The target was a cupin fold metalloprotein of the WbuC family, from Gammaproteobacteria.

Target sequence: MSEPCHRLAVGLQPDTYIPPHRHLCADKAETLLVLQGRIGLLLFAEDGTLEQTRLLEAGGDCLGVDLAPGQFHALVVLQPDSILFECKAGPYRPLIEAEQAAWAPREGEAGGADYLVWMKSHFAS

Starting minibinder: MIQRKVFDIPLEEARKYFTSEESFERARKELEEGPIIMRFERLGEEDEERLLKFWVEDGKLKIEYESEGEIDPAQAAATASAALLALVLRFN

Folding the sequences together gives this model.
Amino acid sequence: MSEPCHRLAVGLQPDTYIPPHRHLCADKAETLLVLQGRIGLLLFAEDGTLEQTRLLEAGGDCLGVDLAPGQFHALVVLQPDSILFECKAGPYRPLIEAEQAAWAPREGEAGGADYLVWMKSHFAS
Amino acid sequence: MIQRKVFDIPLEEARKYFTSEESFERARKELEEGPIIMRFERLGEEDEERLLKFWVEDGKLKIEYESEGEIDPAQAAATASAALLALVLRFN
């Protein structure tokens, strides 16, 4: 029986690189909640221009967000042992080409560590 | 327009998610004094605030998902479940 909603809870560390990406397979928002720790959210235009940031914290001002379909975003882990919950329509599947950011290093590509440093710089005091 | 979906579980079942009797009692006392509110935002063309409210009523832990926009029932149920875990972790 297919699952109507993808749900994932994952532990993350500050050196985890999560490439910028979007989700196109559903017409419903993706929900992201920080169950533990601190995670920075970055929202990008289609061309890779940084548009917005949010600080997501368990017990802070903002627990999480709903993201519109097609919204390019990235997450940076700001506290060790952070836990992220993700929910979106449909069963889990790997990202397709159109969902991956052409303007950023993909998983395993050279430059990911440097890009991660750049993304994190938007959350320094 | 404000839409709401309420979930509940018996308080004795909710107790099982807490790591200790002390953490459960701290949570219960706070919930009896008033709702605990967690907020998150819908981001996009029209940013919206969404609320999750927890309180105790008639021996049950109540979880209310409140939104200005339309609520997807499956997503609301998943979000409420995850927020319950966040609530439990808050009182560790």
């Amino acid at each position: 029986m297919s699952e109507p909603c993808h749900r994932l809870a994952v532990g993350l560390q500050p050196d985890t690189y999560i490439p910028p990406h979007r989700h196109l397979c559903a017409d419903k928002a993706e929900t992201l909640l920080v169950l533990q720790g601190r995670i920075g959210l970055l929202l990008f235009a289609e061309d890779g221009t940084l548009e917005q940031t949010r600080l997501l914290e368990a017990g802070g001002d903002c627990l999480g967000v709903d993201l519109a379909p097609g919204q390019f975003h990235a997450l940076v882990v700001l506290q060790p042992d952070s836990i992220l919950f993700e929910c979106k329509a449909g069963p889990y599947r790997p990202l397709i080409e159109a969902e991956q950011a052409a303007w950023a290093p993909r998983e395993g590509e050279a430059g990911g560590a440097d890009y991660l440093v750049w993304m994190k710089s938007h959350f320094a005091s | 327009m404000i839409q709401r979906k309420v979930f509940d579980i018996p308080l004795e079942e909710a107790r099982k998610y807490f790591t200790s009797e002390e953490s459960f009692e701290r949570a219960r006392k706070e919930l009896e004094e008033g709702p605990i509110i967690m907020r998150f935002e819908r981001l996009g063309e029209e940013d919206e605030e969404r609320l999750l409210k927890f309180w105790v009523e008639d021996g049950k832990l109540k979880i209310e998902y409140e939104s200005e926009g339309e609520i997807d029932p499956a997503q609301a149920a998943a979000t409420a479940s995850a927020a319950l875990l966040a609530l439990v972790l808050r009182f560790n």

All structures and binding effects here are predictions, not measurements, and could be mistaken.

The first step combined R39S, R42L, D72A and A82E in the binder, and predicted affinity fell relative to the starting design, the initial reference. No reliable pose emerged. The mutations removed binder D72's salt bridge to target K28, replaced an arginine resting on target D66, and put a charge where A82 had met target F85. Any of these could have contributed.

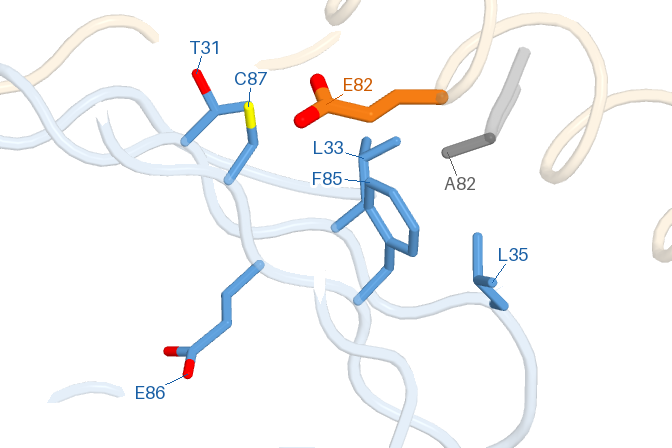
A82E near target L33, L35 and F85, with the old side chain gray, the new one orange and target residues blue. The close-ups each come from a single predicted structure, whose polar contacts are dashed; a bond that most other predictions lack is treated as absent in the text.

A82V alone was predicted to destabilize the complex. The alanine, on binder helix 3, had lain against target F85, and the valine variant could not be placed with confidence. This suggested too little room for a branched side chain.

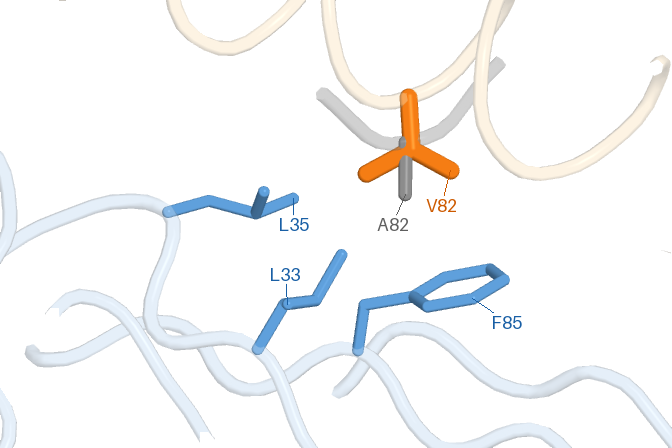
A82V beside target L33, L35 and F85.

With R42W, R50Y, Q75D and A86S together, predicted affinity decreased, and the pose was again uncertain. In the reference, binder R50 formed a salt bridge with target D66, while Q75 hydrogen-bonded to target T31 and the backbone of A29 and C87. Tyrosine lacks the charge for the former role, and aspartate cannot donate to backbone carbonyls, but no mutation was isolated.

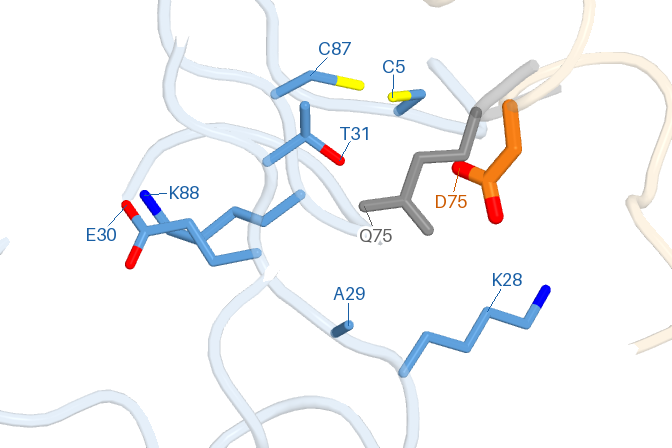
Q75D, with the variant overlaid on the earlier design's pose, near target A29, T31 and C87.

The next step, L43T, Q75N, A78V and T79L, was predicted to impair binding. Binder L43, on strand 2, had nestled against target L43, R54 and V65, and threonine offers less hydrophobic surface. Asparagine also shortened the reach of binder position 75. Without a dependable pose, these remained only possible causes.

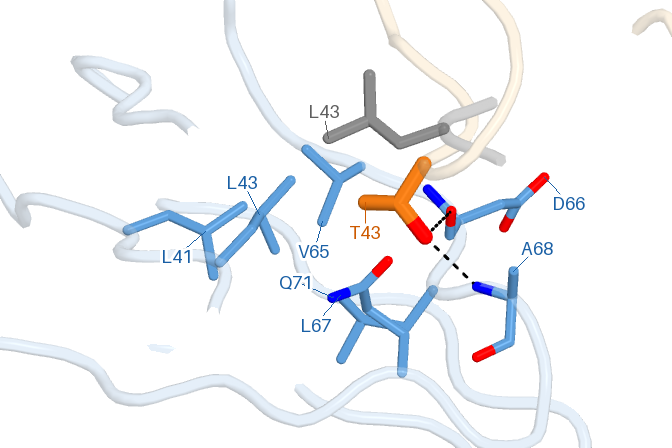
L43T near target L43, V65 and D66.

Predicted affinity also fell for F40G, L43K, A78F and L89M, which gave no convincing model of the complex. Binder F40 had covered target L33 and the stretch from G64 to D66. Removing that ring while putting a charge into the hydrophobic contact at binder position 43 was plausibly costly, though the other two mutations may have mattered.

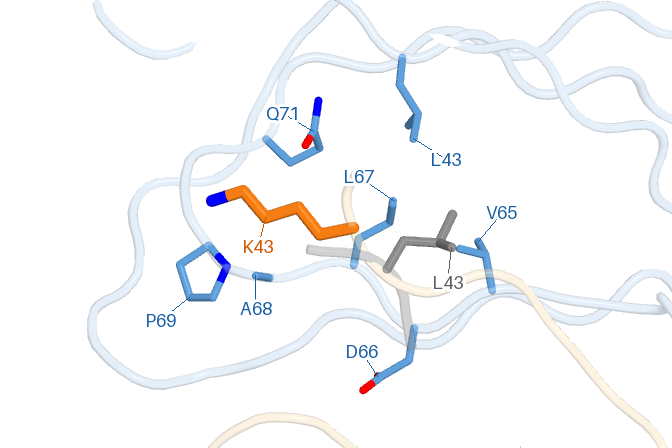
L43K near target L43, V65 and D66.

A82G raised predicted affinity sharply and became the reference. Where alanine had pressed on target F85, glycine only grazed L33, L35 and F85, and binder Q75 lost its contacts with target C87. The gain therefore did not come from added contacts. Taken with A82V, it suggested that even a methyl group kept the helix from settling against the target's strands.

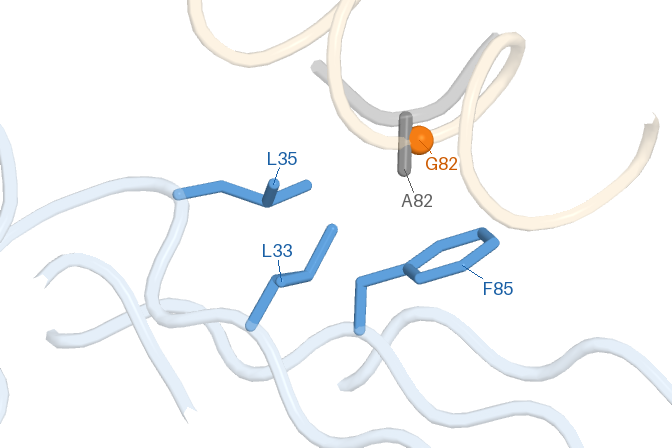
A82G facing target L33, L35 and F85.

A74V, A77P and L89V were together predicted to stabilize the complex, and all were carried forward. In the binder loop before helix 3, A74 had scarcely reached target C5, whereas valine packed against target P4, a suitable nonpolar partner. Binder position 89 traded target L35 for Q36, and position 77 had no lasting contact either way. Binder Q75 also recovered its hydrogen bond to the target C87 backbone. The credit could not be divided.

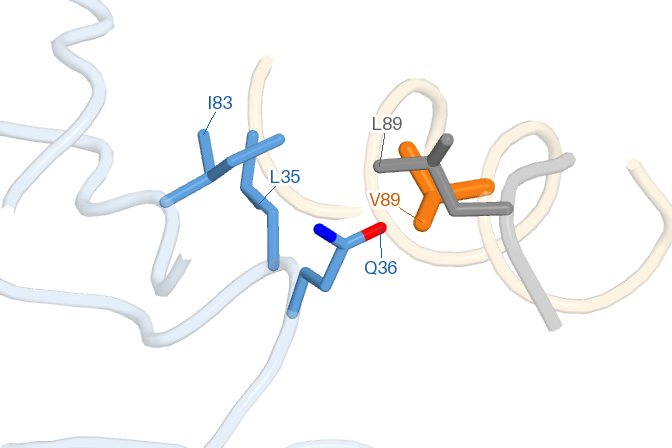
L89V near target L35, Q36 and I83.

Predicted affinity increased again with Q75L, T79I, S81L and V88A, making this the reference. Binder L75 gave up glutamine's hydrogen bonds and lay against target A29, C87, K88 and A89. I79 kept the packing on target T31 without threonine's hydrogen bond, and L81 leaned on target R7 where serine had hydrogen-bonded to it. Position 88 stayed clear of the target. Elsewhere, binder R39 gained a hydrogen bond to the target D61 backbone, and F40 reached target T31 and L63. As a group, the mutations suggested that this helix face was better served by nonpolar packing, since even polar target residues offer carbon to pack on.

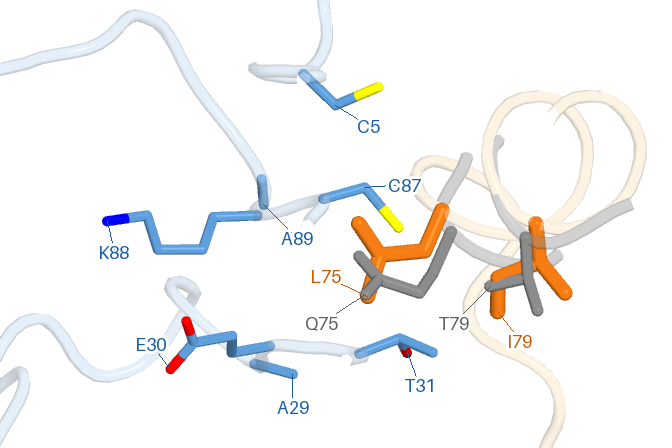
Q75L and T79I among target A29, T31, C87, K88 and A89.

D47E left predicted affinity essentially unchanged and was not kept. Either acid in this binder loop formed a salt bridge with target R54, so the extra length seemed unimportant.

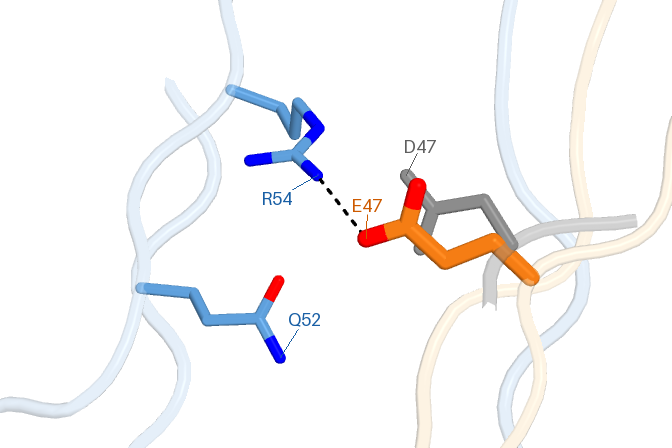
D47E beside target Q52 and R54.

R39P was predicted to impair binding severely. On binder strand 2, the arginine had made a salt bridge with target D61 and a hydrogen bond to its backbone. Proline lost both, though it kept a main-chain hydrogen bond with target L63, and neighboring binder F40 lost part of its packing. Either the missing charge or proline's poor fit in a strand could have been responsible.

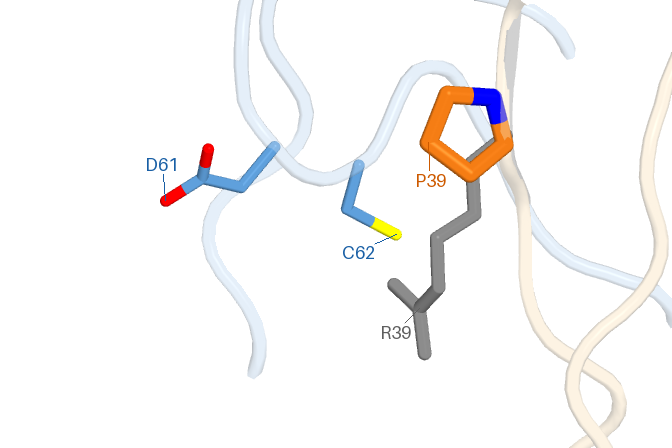
R39P near target D61 and C62.

With R39L, predicted affinity also fell steeply. Leucine suits a strand and preserved the pairing with target L63, but it too lost both interactions with target D61. A new backbone hydrogen bond between binder L43 and target A68 did not compensate. This pointed to the loss of the arginine side chain as the shared problem.

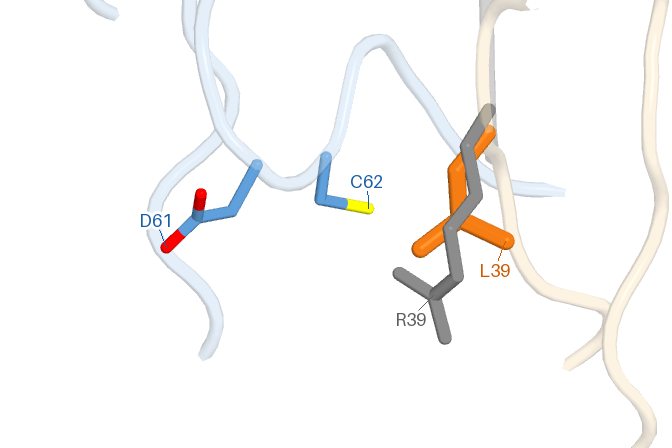
R39L near target D61 and C62.

A78G made no appreciable difference to predicted affinity, and the reference stood. Alanine had packed on target R7 and C87; glycine only brushed these and F85, and binder L81 lost its contact with R7. Unlike at position 82, removing this methyl apparently relieved no crowding.

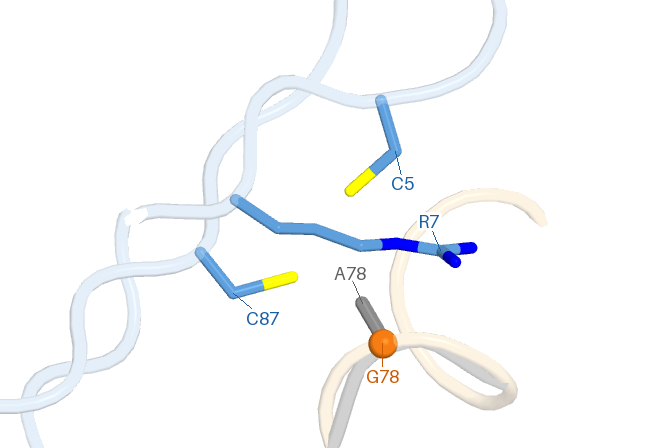
A78G near target C5, R7 and C87.

Predicted affinity held steady with R50K, which was not adopted. Lysine on binder strand 3 preserved the salt bridge to target D66, and binder R42 formed one too, so either positive side chain seemed adequate. Binder F40 lost its contacts with target T31, L63 and D66 at no evident net cost, making its similar losses in the R39 variants a less likely explanation for those results.

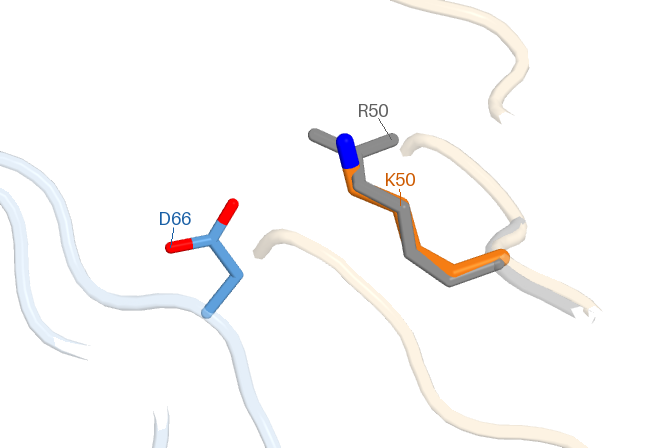
R50K beside target D66.

V74I was neutral for predicted affinity, so valine stayed. Both binder residues rested on target P4 and A89, and the added carbon found no new partner.

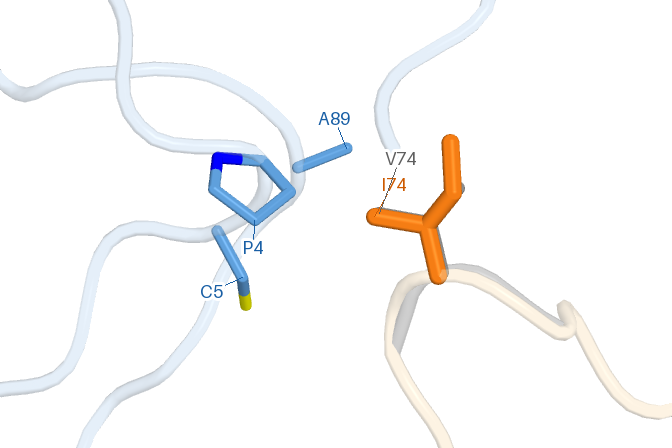
V74I near target P4, C5 and A89.

L85I was predicted to destabilize the complex. Both isomers on binder helix 3 contacted target L35 and F85, so the contacts did not explain the loss. Isoleucine's branch near the backbone may have fitted the helix or the patch less well.

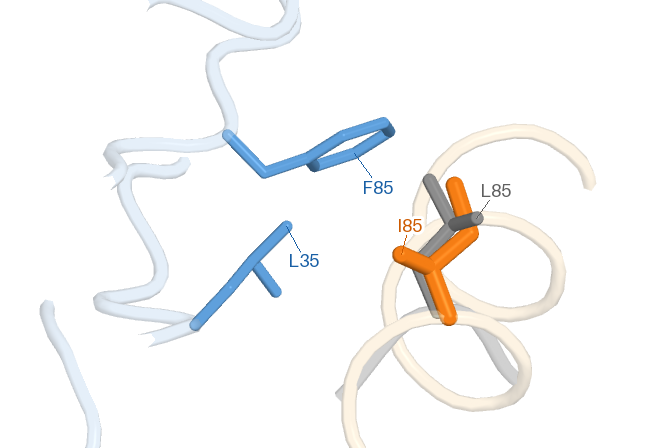
L85I against target L35 and F85.

Combining R39F, L52T, I79V and V89A made predicted affinity decrease greatly and left no trustworthy pose. Losing the arginine that engaged target D61 fitted the earlier single mutations. However, binder I79 and V89, which by now lay on target T31 and L35 respectively, were also trimmed, and L52, just touching target L63, became polar.

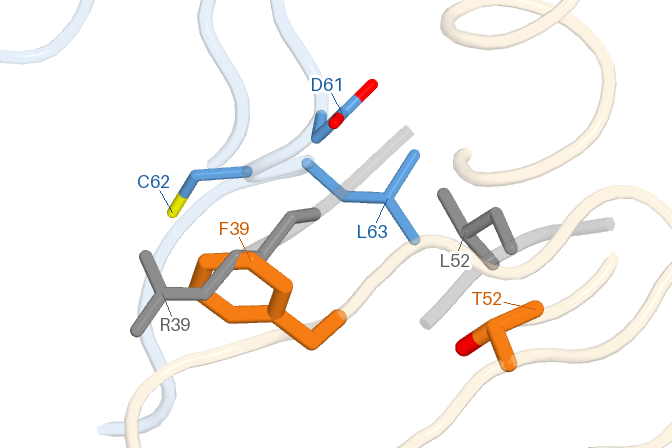
R39F and L52T near target D61, C62 and L63.

E41L, L43V, A78I and L85R were predicted to impair binding heavily, and the binder shifted on the target. Binder L41 kept the backbone pairing with target G64 and D66 but lost glutamate's salt bridge to R54, while V43 exchanged target R54 for L67. Binder I78 moved from target R7 and C87 to F85, and R85 left target F85 and hydrogen-bonded to Q36 and the L35 backbone. The salt bridges from binder D47 and R50 disappeared too. The new contacts probably could not replace the lost charge pairs, although no single mutation could be blamed.

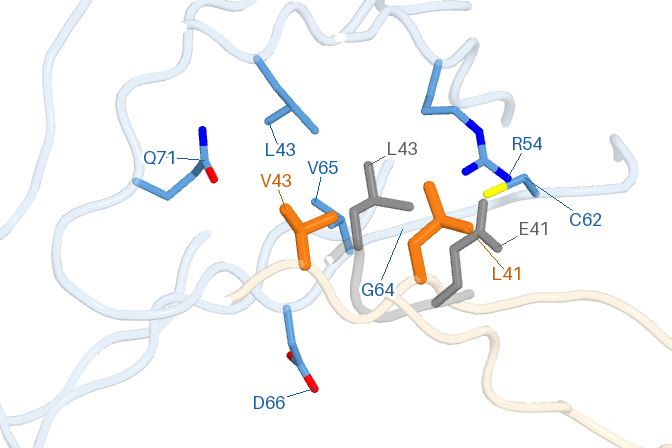
L43V and E41L near target L43, R54, V65 and D66.

For R39Y, predicted affinity fell markedly. Tyrosine retained the backbone hydrogen bond with target L63, but despite its hydroxyl it made neither of arginine's interactions with target D61. As with proline and leucine, an uncharged residue appeared unable to stand in.

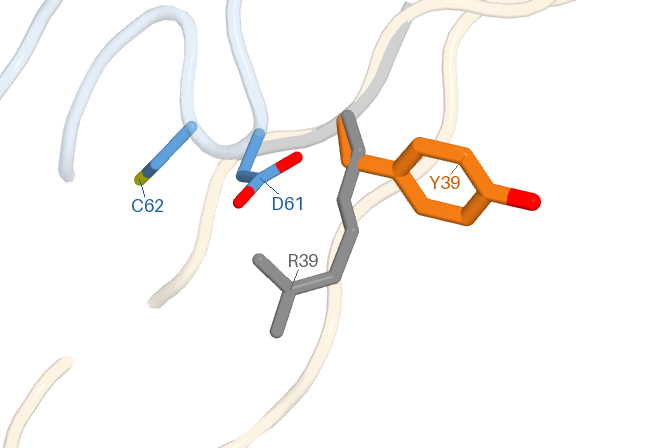
R39Y near target D61 and C62.

The best design was thus the reference carrying A74V, Q75L, A77P, T79I, S81L, A82G, V88A and L89V. It had a confidently modelled interface and much higher predicted affinity than the start.

Final sequence: MIQRKVFDIPLEEARKYFTSEESFERARKELEEGPIIMRFERLGEEDEERLLKFWVEDGKLKIEYESEGEIDPVLAPAIALGALLALAVRFN

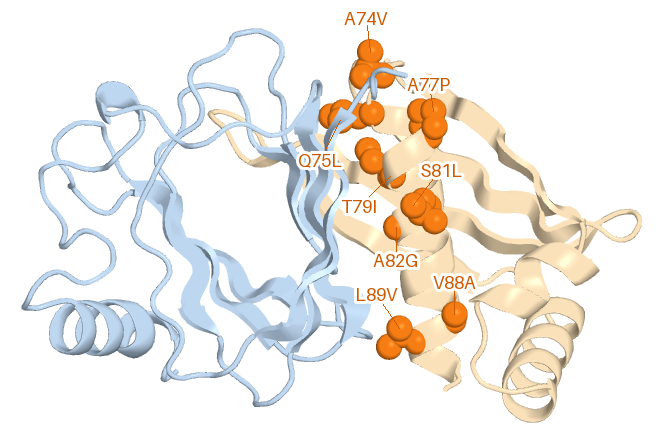
The whole final complex, with the target pale blue, the binder pale orange and side chains that differ from the start as orange spheres.

The predictions favored a binder that paired a strand with target L63 to D66 and matched the surrounding charges. Binder R39 facing target D61 was the best-supported requirement. Acids at binder positions 41 and 47 met target R54, and arginine or lysine at 50 met target D66. Binder M38, F40 and L43 supplied hydrophobic packing, though none was tested alone.

On and just before helix 3, the predictions favored glycine at binder position 82, facing target L33, L35 and F85, and leucine over isoleucine at 85. Nonpolar residues at 74, 75, 79, 81 and 89 suited the surface around it, on the evidence of grouped mutations, and alanine or glycine served at 78. The changes to avoid were bulk at 82, an uncharged residue at 39 and, less certainly, removing the salt bridges to target R54 and D66 or putting polar residues into the hydrophobic contacts.